# Mutating a minibinder against an Enterococcus helix-turn-helix protein

The surface this binder covers is mostly helical, with a little strand alongside, and it mixes hydrophobic side chains with polar and charged ones. It belongs to a helix-turn-helix type 11 domain-containing protein from Enterococcus cecorum. The binder is a helical miniprotein of 71 residues. The structures and binding effects described here may be plausible, but all are computed rather than measured.

Target sequence: MKQLNDIETRVLELISYNADRPTSCDYIANTTGITERTIKKIINSLILKGVPILGVRGVNGRKSGYYIPRTEEERQNGLRSFTNQIREMIKRQEALEAIDLTTWRNKEDK

Starting binder: MSEEEKEFLELVKELRKFVENNPDLEALDDEIGFNIATLYAIAKNNGYSEEVMEEIAKLTRKFKEIVEARQ

This is the structural model for those sequences.
């Protein structure tokens, strides 16, 4: 693991090792006083320095956030979830681009 | 190359095409940047081929070019 600066260390210390209770970006922001945009950049820096941080998107009442996997199973599950999130982002954008703004509301209007 | 690695490579290529086709979609810059960094970490940690690493480099360069052009 590469050398971490003070800000990276502070953010890393807040990141959960529990995939079921990930650390939210807004919790990190409120605790550190750092903007959420900057926190995301710090997370990227930590990953590039070898910290195995995974993101999870909030679904079914679970909060979104970051965690560090403790088992290979957790890591593989998080990687699959992550790659699926990328595909879904692309699908949503492509669907939006395909919508005809002049006709989308023509369904079953009386 | 394993089936897993082939699917990963195709995802990287798909994301690069998405970035190239959406140069004005600034709202997703933070998410795309995070996705690229995570793809890189995955590829390094899994020991994926130089073909995969080069495709990630192409994606990274294109994304940076687009973001900088908007600055």
């Amino acid at each position: 693991m590469k050398q971490l600066n003070d800000i990276e260390t502070r953010v890393l210390e807040l990141i959960s090792y529990n995939a079921d209770r990930p650390t939210s970006c807004d919790y990190i922001a409120n605790t550190t006083g750092i903007t959420e945009r900057t926190i995301k950049k710090i997370i990227n820096s930590l990953i590039l320095k070898g910290v195995p941080i995974l993101g999870v998107r909030g679904v079914n009442g679970r909060k979104s956030g970051y965690y560090i996997p403790r088992t290979e199973e957790e890591r593989q599950n998080g990687l699959r979830s992550f790659t699926n999130q990328i595909r879904e982002m692309i699908k949503r954008q492509e669907a939006l681009e395909a919508i005809d703004l002049t006709t989308w509301r023509n369904k079953e209007d009386k | 190359m394993s089936e897993e690695e082939k699917e990963f490579l195709e995802l990287v290529k798909e994301l690069r095409k998405f970035v190239e086709n959406n140069p004005d979609l600034e709202a997703l810059d933070d998410e795309i940047g995070f996705n690229i960094a995570t793809l890189y970490a995955i590829a390094k940690n899994n020991g994926y081929s130089e073909e995969v690493m080069e495709e990630i480099a192409k994606l990274t360069r294109k994304f940076k070019e687009i973001v900088e052009a908007r600055q």

A script picks the mutations, always in the binder. Each variant is built on the best design so far and compared with it.

## F to R at position 18

Is binding preserved with F to R at position 18? No, predicted binding is reduced. In the binder's first helix, F18 rests against target residues M89, I90 and Q93. With arginine, the binder has no reliable placement, perhaps because a charge suits this largely hydrophobic patch poorly. F18 stays.

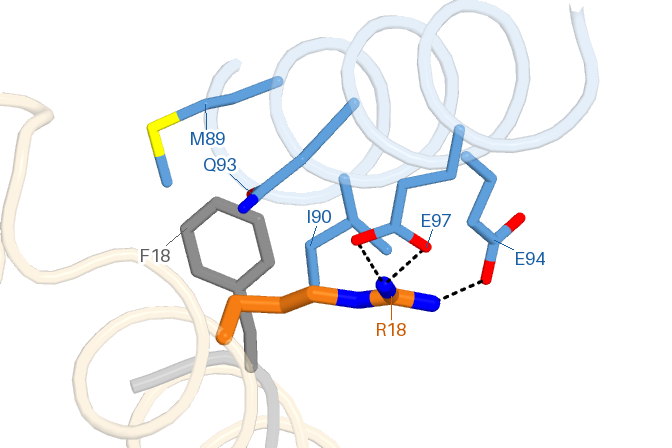
F to R at position 18, with the old side chain gray, the new one orange, and target residues including M89, I90 and Q93 blue. In every panel, a dashed line is a polar contact in that particular model; the text counts only contacts that most of the models share.

## F to Y at position 18

Does the variant with F to Y at position 18 lose affinity? No, predicted affinity is about the same. Tyrosine retains the aromatic ring, which may be why it fares better than arginine, though its contacts are uncertain. The design keeps F18.

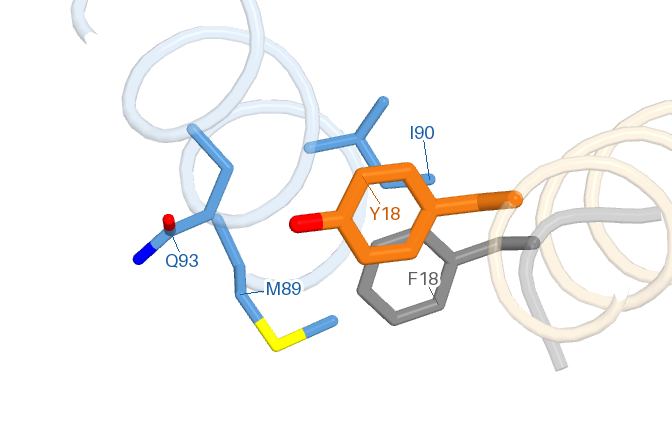
F to Y at position 18, beside target M89, I90 and Q93.

## E to L at position 4, N to G at position 45

Would you keep E to L at position 4 with N to G at position 45? Drop the pair; modelled binding suffers. Beforehand, E4 in the first helix only grazes target Q76, and N45 in the second grazes target R75. Afterward, the binder's placement is uncertain. Glycine might loosen the helix, but neither mutation is tested alone.

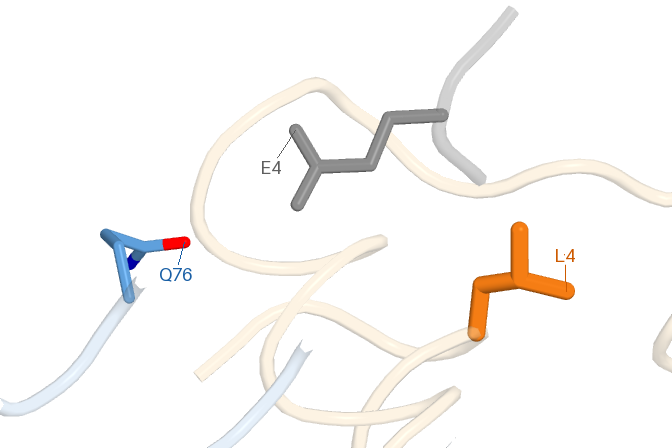
E to L at position 4 near target Q76, with the variant overlaid on the earlier pose.

## E to Q at position 14

Is the variant with E to Q at position 14 worse than the best design so far? No, they are predicted to be comparable. In the first helix, E14 leans on target I90. Glutamine only brushes it, while binder F34 gains contact with target F82. The negative charge seems dispensable, but the mutation is not carried forward.

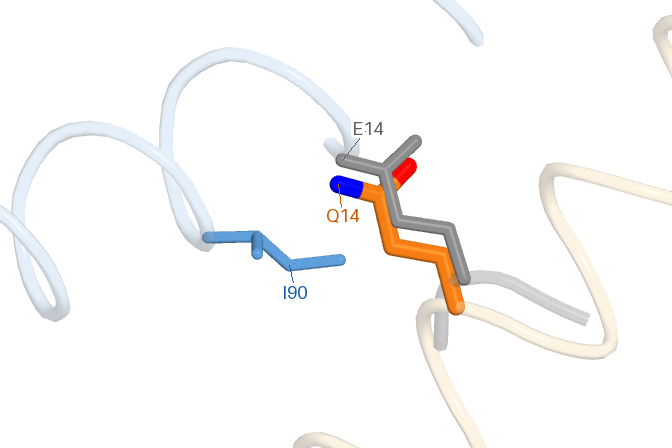
E to Q at position 14, beside target I90.

## E to F at position 14

Does E to F at position 14 hurt binding? Yes, it is predicted to hurt. A ring might seem a good partner for target I90, but the binder can no longer be placed with confidence. Since glutamine is tolerated, bulk is a likelier problem than lost charge. The variant is dropped.

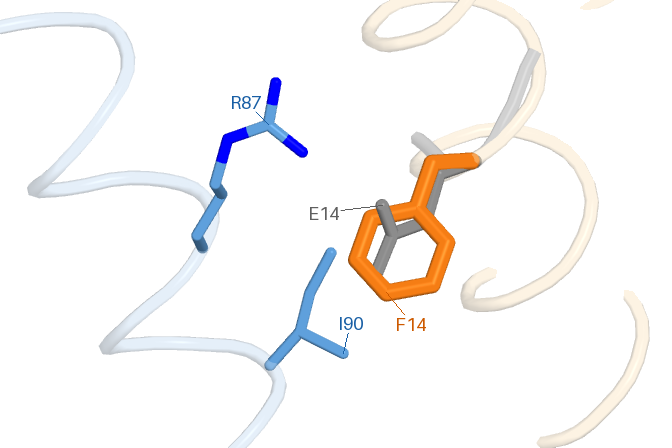
E to F at position 14, beside target R87 and I90.

## G to A at position 33

Is binding preserved with G to A at position 33? Preserved and improved, the prediction says. G33, in the second helix, skims target N44, while alanine makes no lasting contact. Elsewhere, binder E4 gains a salt bridge to target R75 and a hydrogen bond to Q76, but nears the like-charged E72. Binder N35 loses contact with target F82.

Alanine favors helices more than glycine does, so the benefit may be a steadier backbone. A33 is carried forward.

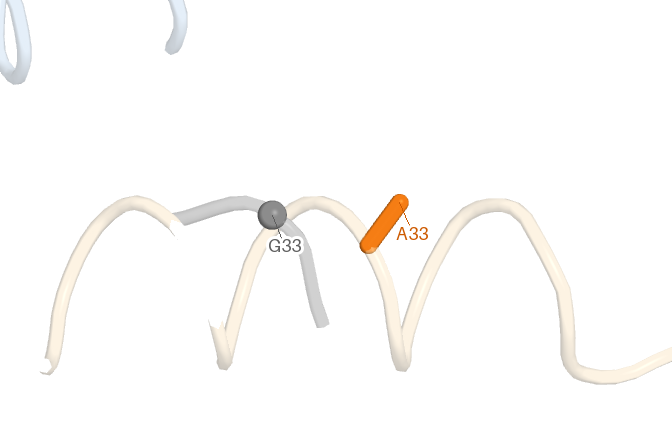
G to A at position 33, with no target residue near enough to draw.

## L to R at position 39

Does the variant with L to R at position 39 lose affinity? Yes, the predicted loss is large. L39, in the second helix, nestles against target F82 and I86. Arginine leaves no dependable bound arrangement, probably because burying a charge among those hydrophobic side chains is costly. L39 stays.

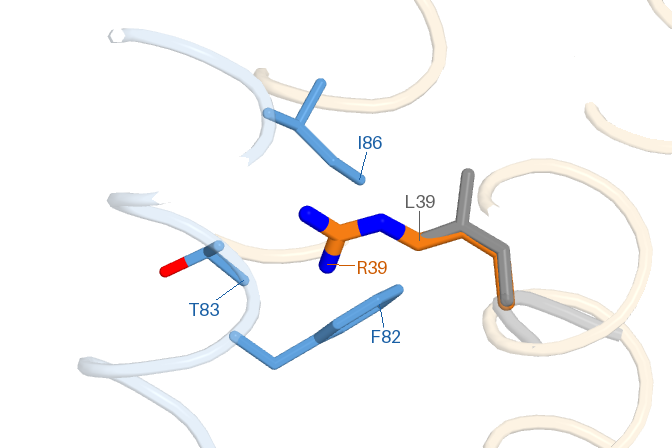
L to R at position 39, overlaid on the earlier pose near target F82, T83 and I86.

## L to D at position 39

Would you keep L to D at position 39? Drop it; computed binding suffers badly. Leucine's fit against target F82 and I86 again gives way to an uncertain placement. With both a long positive and a short negative side chain disfavored, this spot appears to need a hydrophobic one.

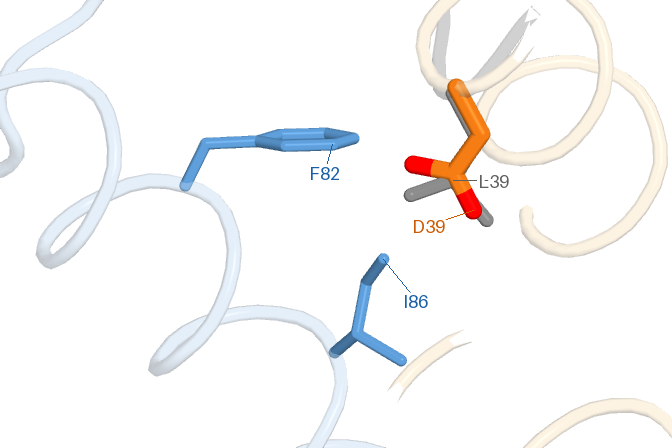
L to D at position 39, overlaid on the earlier pose near target F82 and I86.

## E to N at position 4, L to H at position 11

Is the variant with E to N at position 4 and L to H at position 11 worse at binding? Yes, it is predicted to be far worse, and it is dropped. In the first helix, E4 makes polar contacts with target R75 and Q76, while L11 lies against target T83, I86 and R87. The variant has no trustworthy placement. Removing a salt bridge or putting polar histidine beside I86 could each contribute.

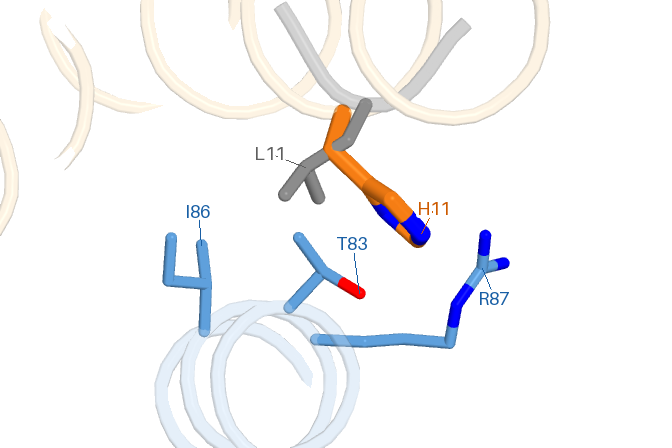
L to H at position 11, beside target T83, I86 and R87.

## L to I at position 25

Does L to I at position 25 hurt binding? Yes, modelled binding weakens. L25 sits in the loop after the first helix and touches target Q93. With isoleucine, the binder's position becomes unclear; branching nearer the backbone may suit this loop less well. L25 remains.

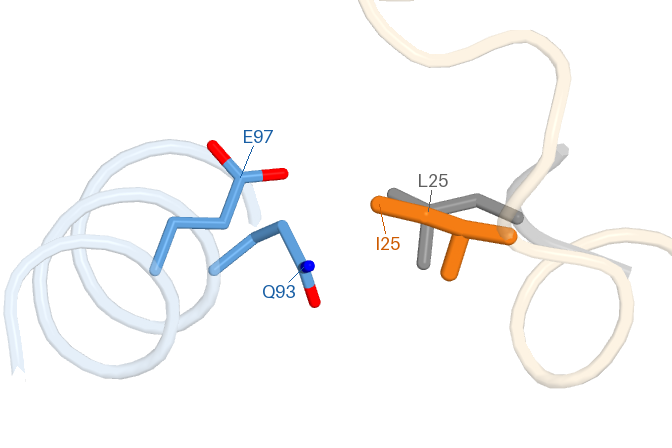
L to I at position 25, overlaid on the earlier pose near target Q93 and E97.

## N to K at position 45, K to L at position 58

Is binding preserved with N to K at position 45 and K to L at position 58? Yes, and it is predicted to improve. N45 only brushes target I47, G50, V51 and P52, whereas K45 lies against target R75 despite their like charges. Position 58, in the third helix, makes no steady contact in either form.

The binder shifts: its D30 and E31 form salt bridges with target K40 and R57, while its E4 loses the bonds to target R75 and Q76 and leaves the like-charged E72. The new seating may explain the gain, but neither mutation can be credited alone. Both are kept.

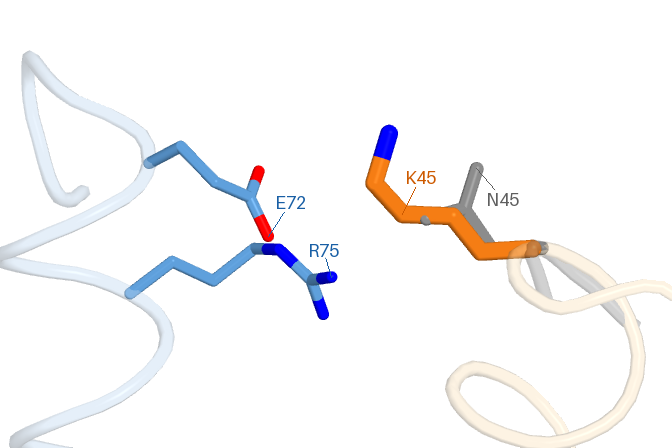
N to K at position 45 near target E72 and R75, with the old binder overlaid on the new pose.

## I to M at position 42, K to I at position 45

Does the variant with I to M at position 42 and K to I at position 45 lose affinity? Yes, computed affinity falls sharply. In the second helix, M42 keeps isoleucine's contacts with target L79 and F82 and adds L54, while I45 trades target R75 for P52. Binder E4 and F8 gain contacts too, but D30 loses its salt bridge to target K40, and F34 leaves target I43. Those losses may outweigh the additions. Both mutations are dropped.

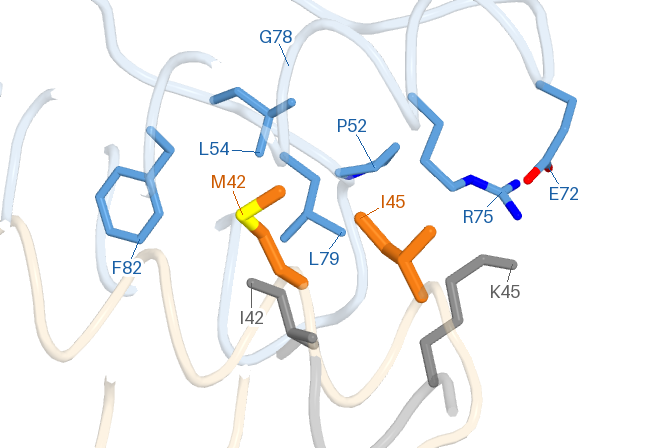
I to M at position 42 and K to I at position 45, among target residues including P52, L54, R75, L79 and F82.

## N to G at position 35

Would you keep N to G at position 35? Drop it; predicted binding suffers greatly. In the best design so far, N35 of the second helix meets target F82 and I86, whereas glycine scarcely reaches F82. Removing the side chain probably leaves a gap and may also weaken the helix.

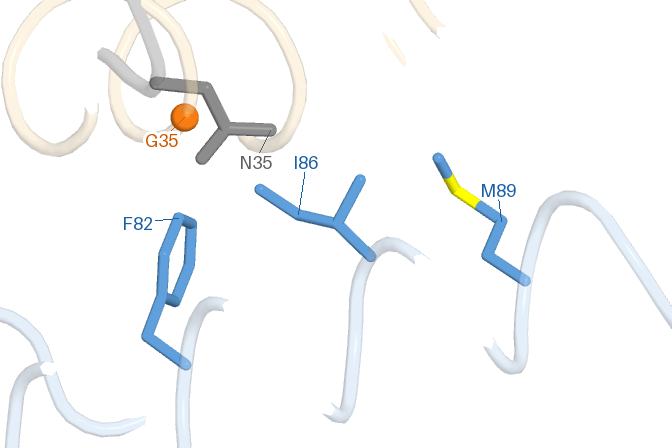
N to G at position 35, beside target F82, I86 and M89.

## F to L at position 34, L to E at position 39

Is the variant with F to L at position 34 and L to E at position 39 worse at binding? Yes, far worse in the prediction. In the second helix, F34 contacts target I43, I47 and Y66, and L39 covers target F82 and I86. The variant cannot be placed reliably and is dropped. Another charge at position 39 could be explanation enough, so the effect of L34 remains unknown.

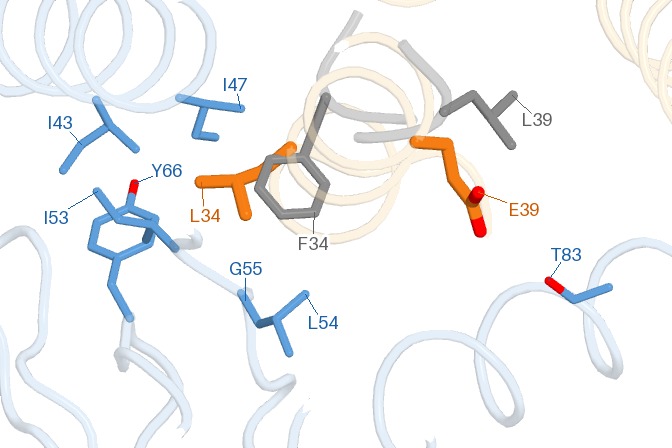
F to L at position 34 and L to E at position 39, with target residues including I43, I47, Y66 and T83.

## E to A at position 14

Does E to A at position 14 hurt binding? No, it is predicted to help. By now E14 forms a salt bridge with target R87. Alanine gives that up and only skims target I90, and binder L11 also loses touch with R87, so the contacts do not explain the gain. With glutamine neutral and phenylalanine worse, a small, helix-friendly residue may simply fit best. A14 is kept.

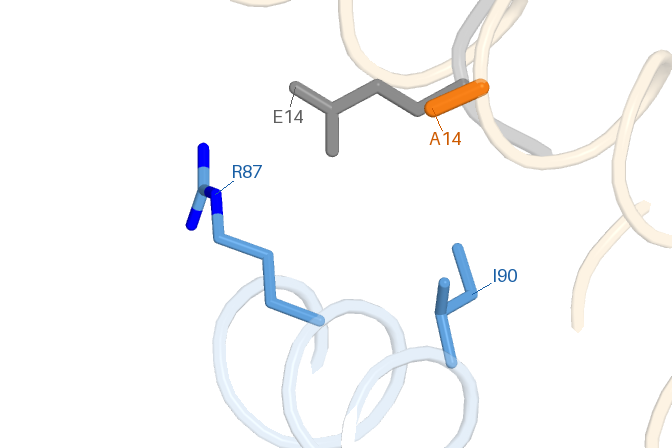
E to A at position 14, beside target R87 and I90.

## A to S at position 27, N to F at position 35

Is binding preserved with A to S at position 27 and N to F at position 35? Preserved and improved, as modelled. Position 27, in the second helix, has no lasting target contact before or after. F35 retains asparagine's contacts with target F82 and I86 and extends to Q85 and M89. Binder L15 also gains target I86, and binder I32 gains target M89.

A ring filling hydrophobic space would fit with glycine's poor showing here, though no variant isolates it. Both mutations are carried forward.

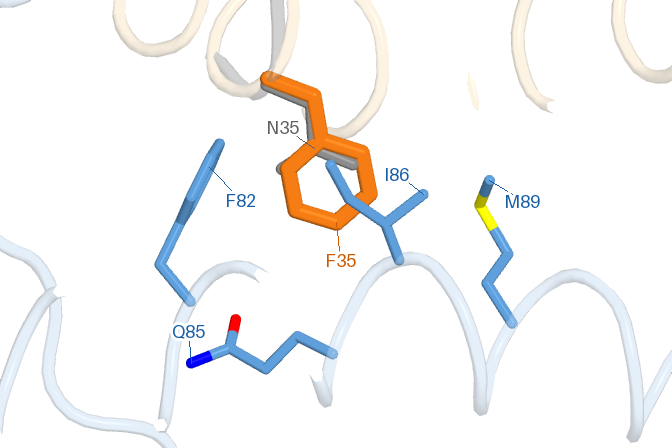
N to F at position 35, beside target F82, Q85, I86 and M89.

## I to L at position 42

Does the variant with I to L at position 42 lose affinity? Yes, predicted affinity drops. I42 touches target L79 and F82, but leucine reaches only L79. The side chains are isomers, so shape probably makes the difference. I42 stays.

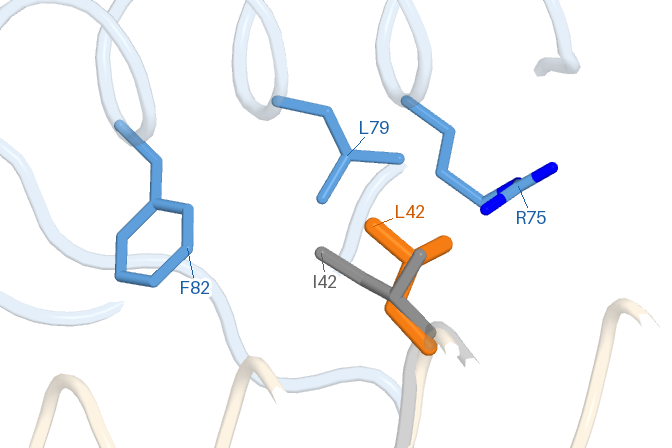
I to L at position 42, beside target R75, L79 and F82.

## What this target wants from a binder

The overall best design carries the new residues A14, S27, A33, F35, K45 and L58. It is predicted to bind far better than the starting design, with a confidently modelled interface.

Final binder: MSEEEKEFLELVKALRKFVENNPDLESLDDEIAFFIATLYAIAKKNGYSEEVMEEIALLTRKFKEIVEARQ

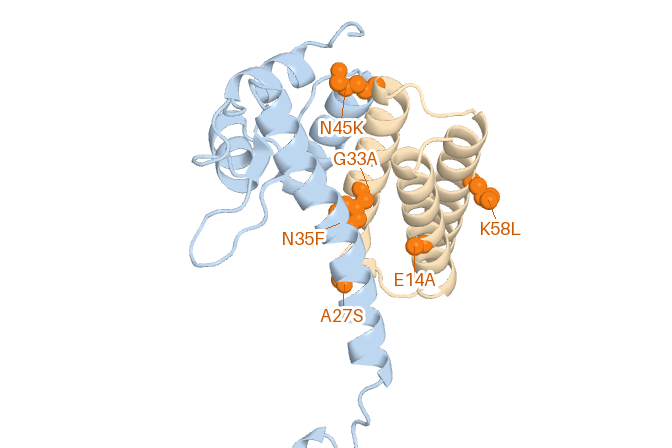
The whole final complex, with the target pale blue, the binder pale orange and the mutated side chains as orange spheres.

The predictions favor hydrophobic cover along the target helix bearing L79, F82, I86, M89 and I90. The binder supplies it with L11, L15 and an aromatic residue at position 18 in its first helix, and with L28, I32, F35, T38, L39 and I42 in its second. Binder F34, A37 and Y40 cover the neighboring target patch around I47 and L48. At the edges, binder D30 pairs with target K40, and binder N22 hydrogen bonds to target Q93.

The predictions also favor alanine at binder positions 14 and 33, where direct contact is minimal. They argue against charge at position 39, arginine at 18, a bulky ring at 14 and glycine at 35. Even swaps between leucine and isoleucine call for care: the modelled preference is leucine at position 25 and isoleucine at position 42.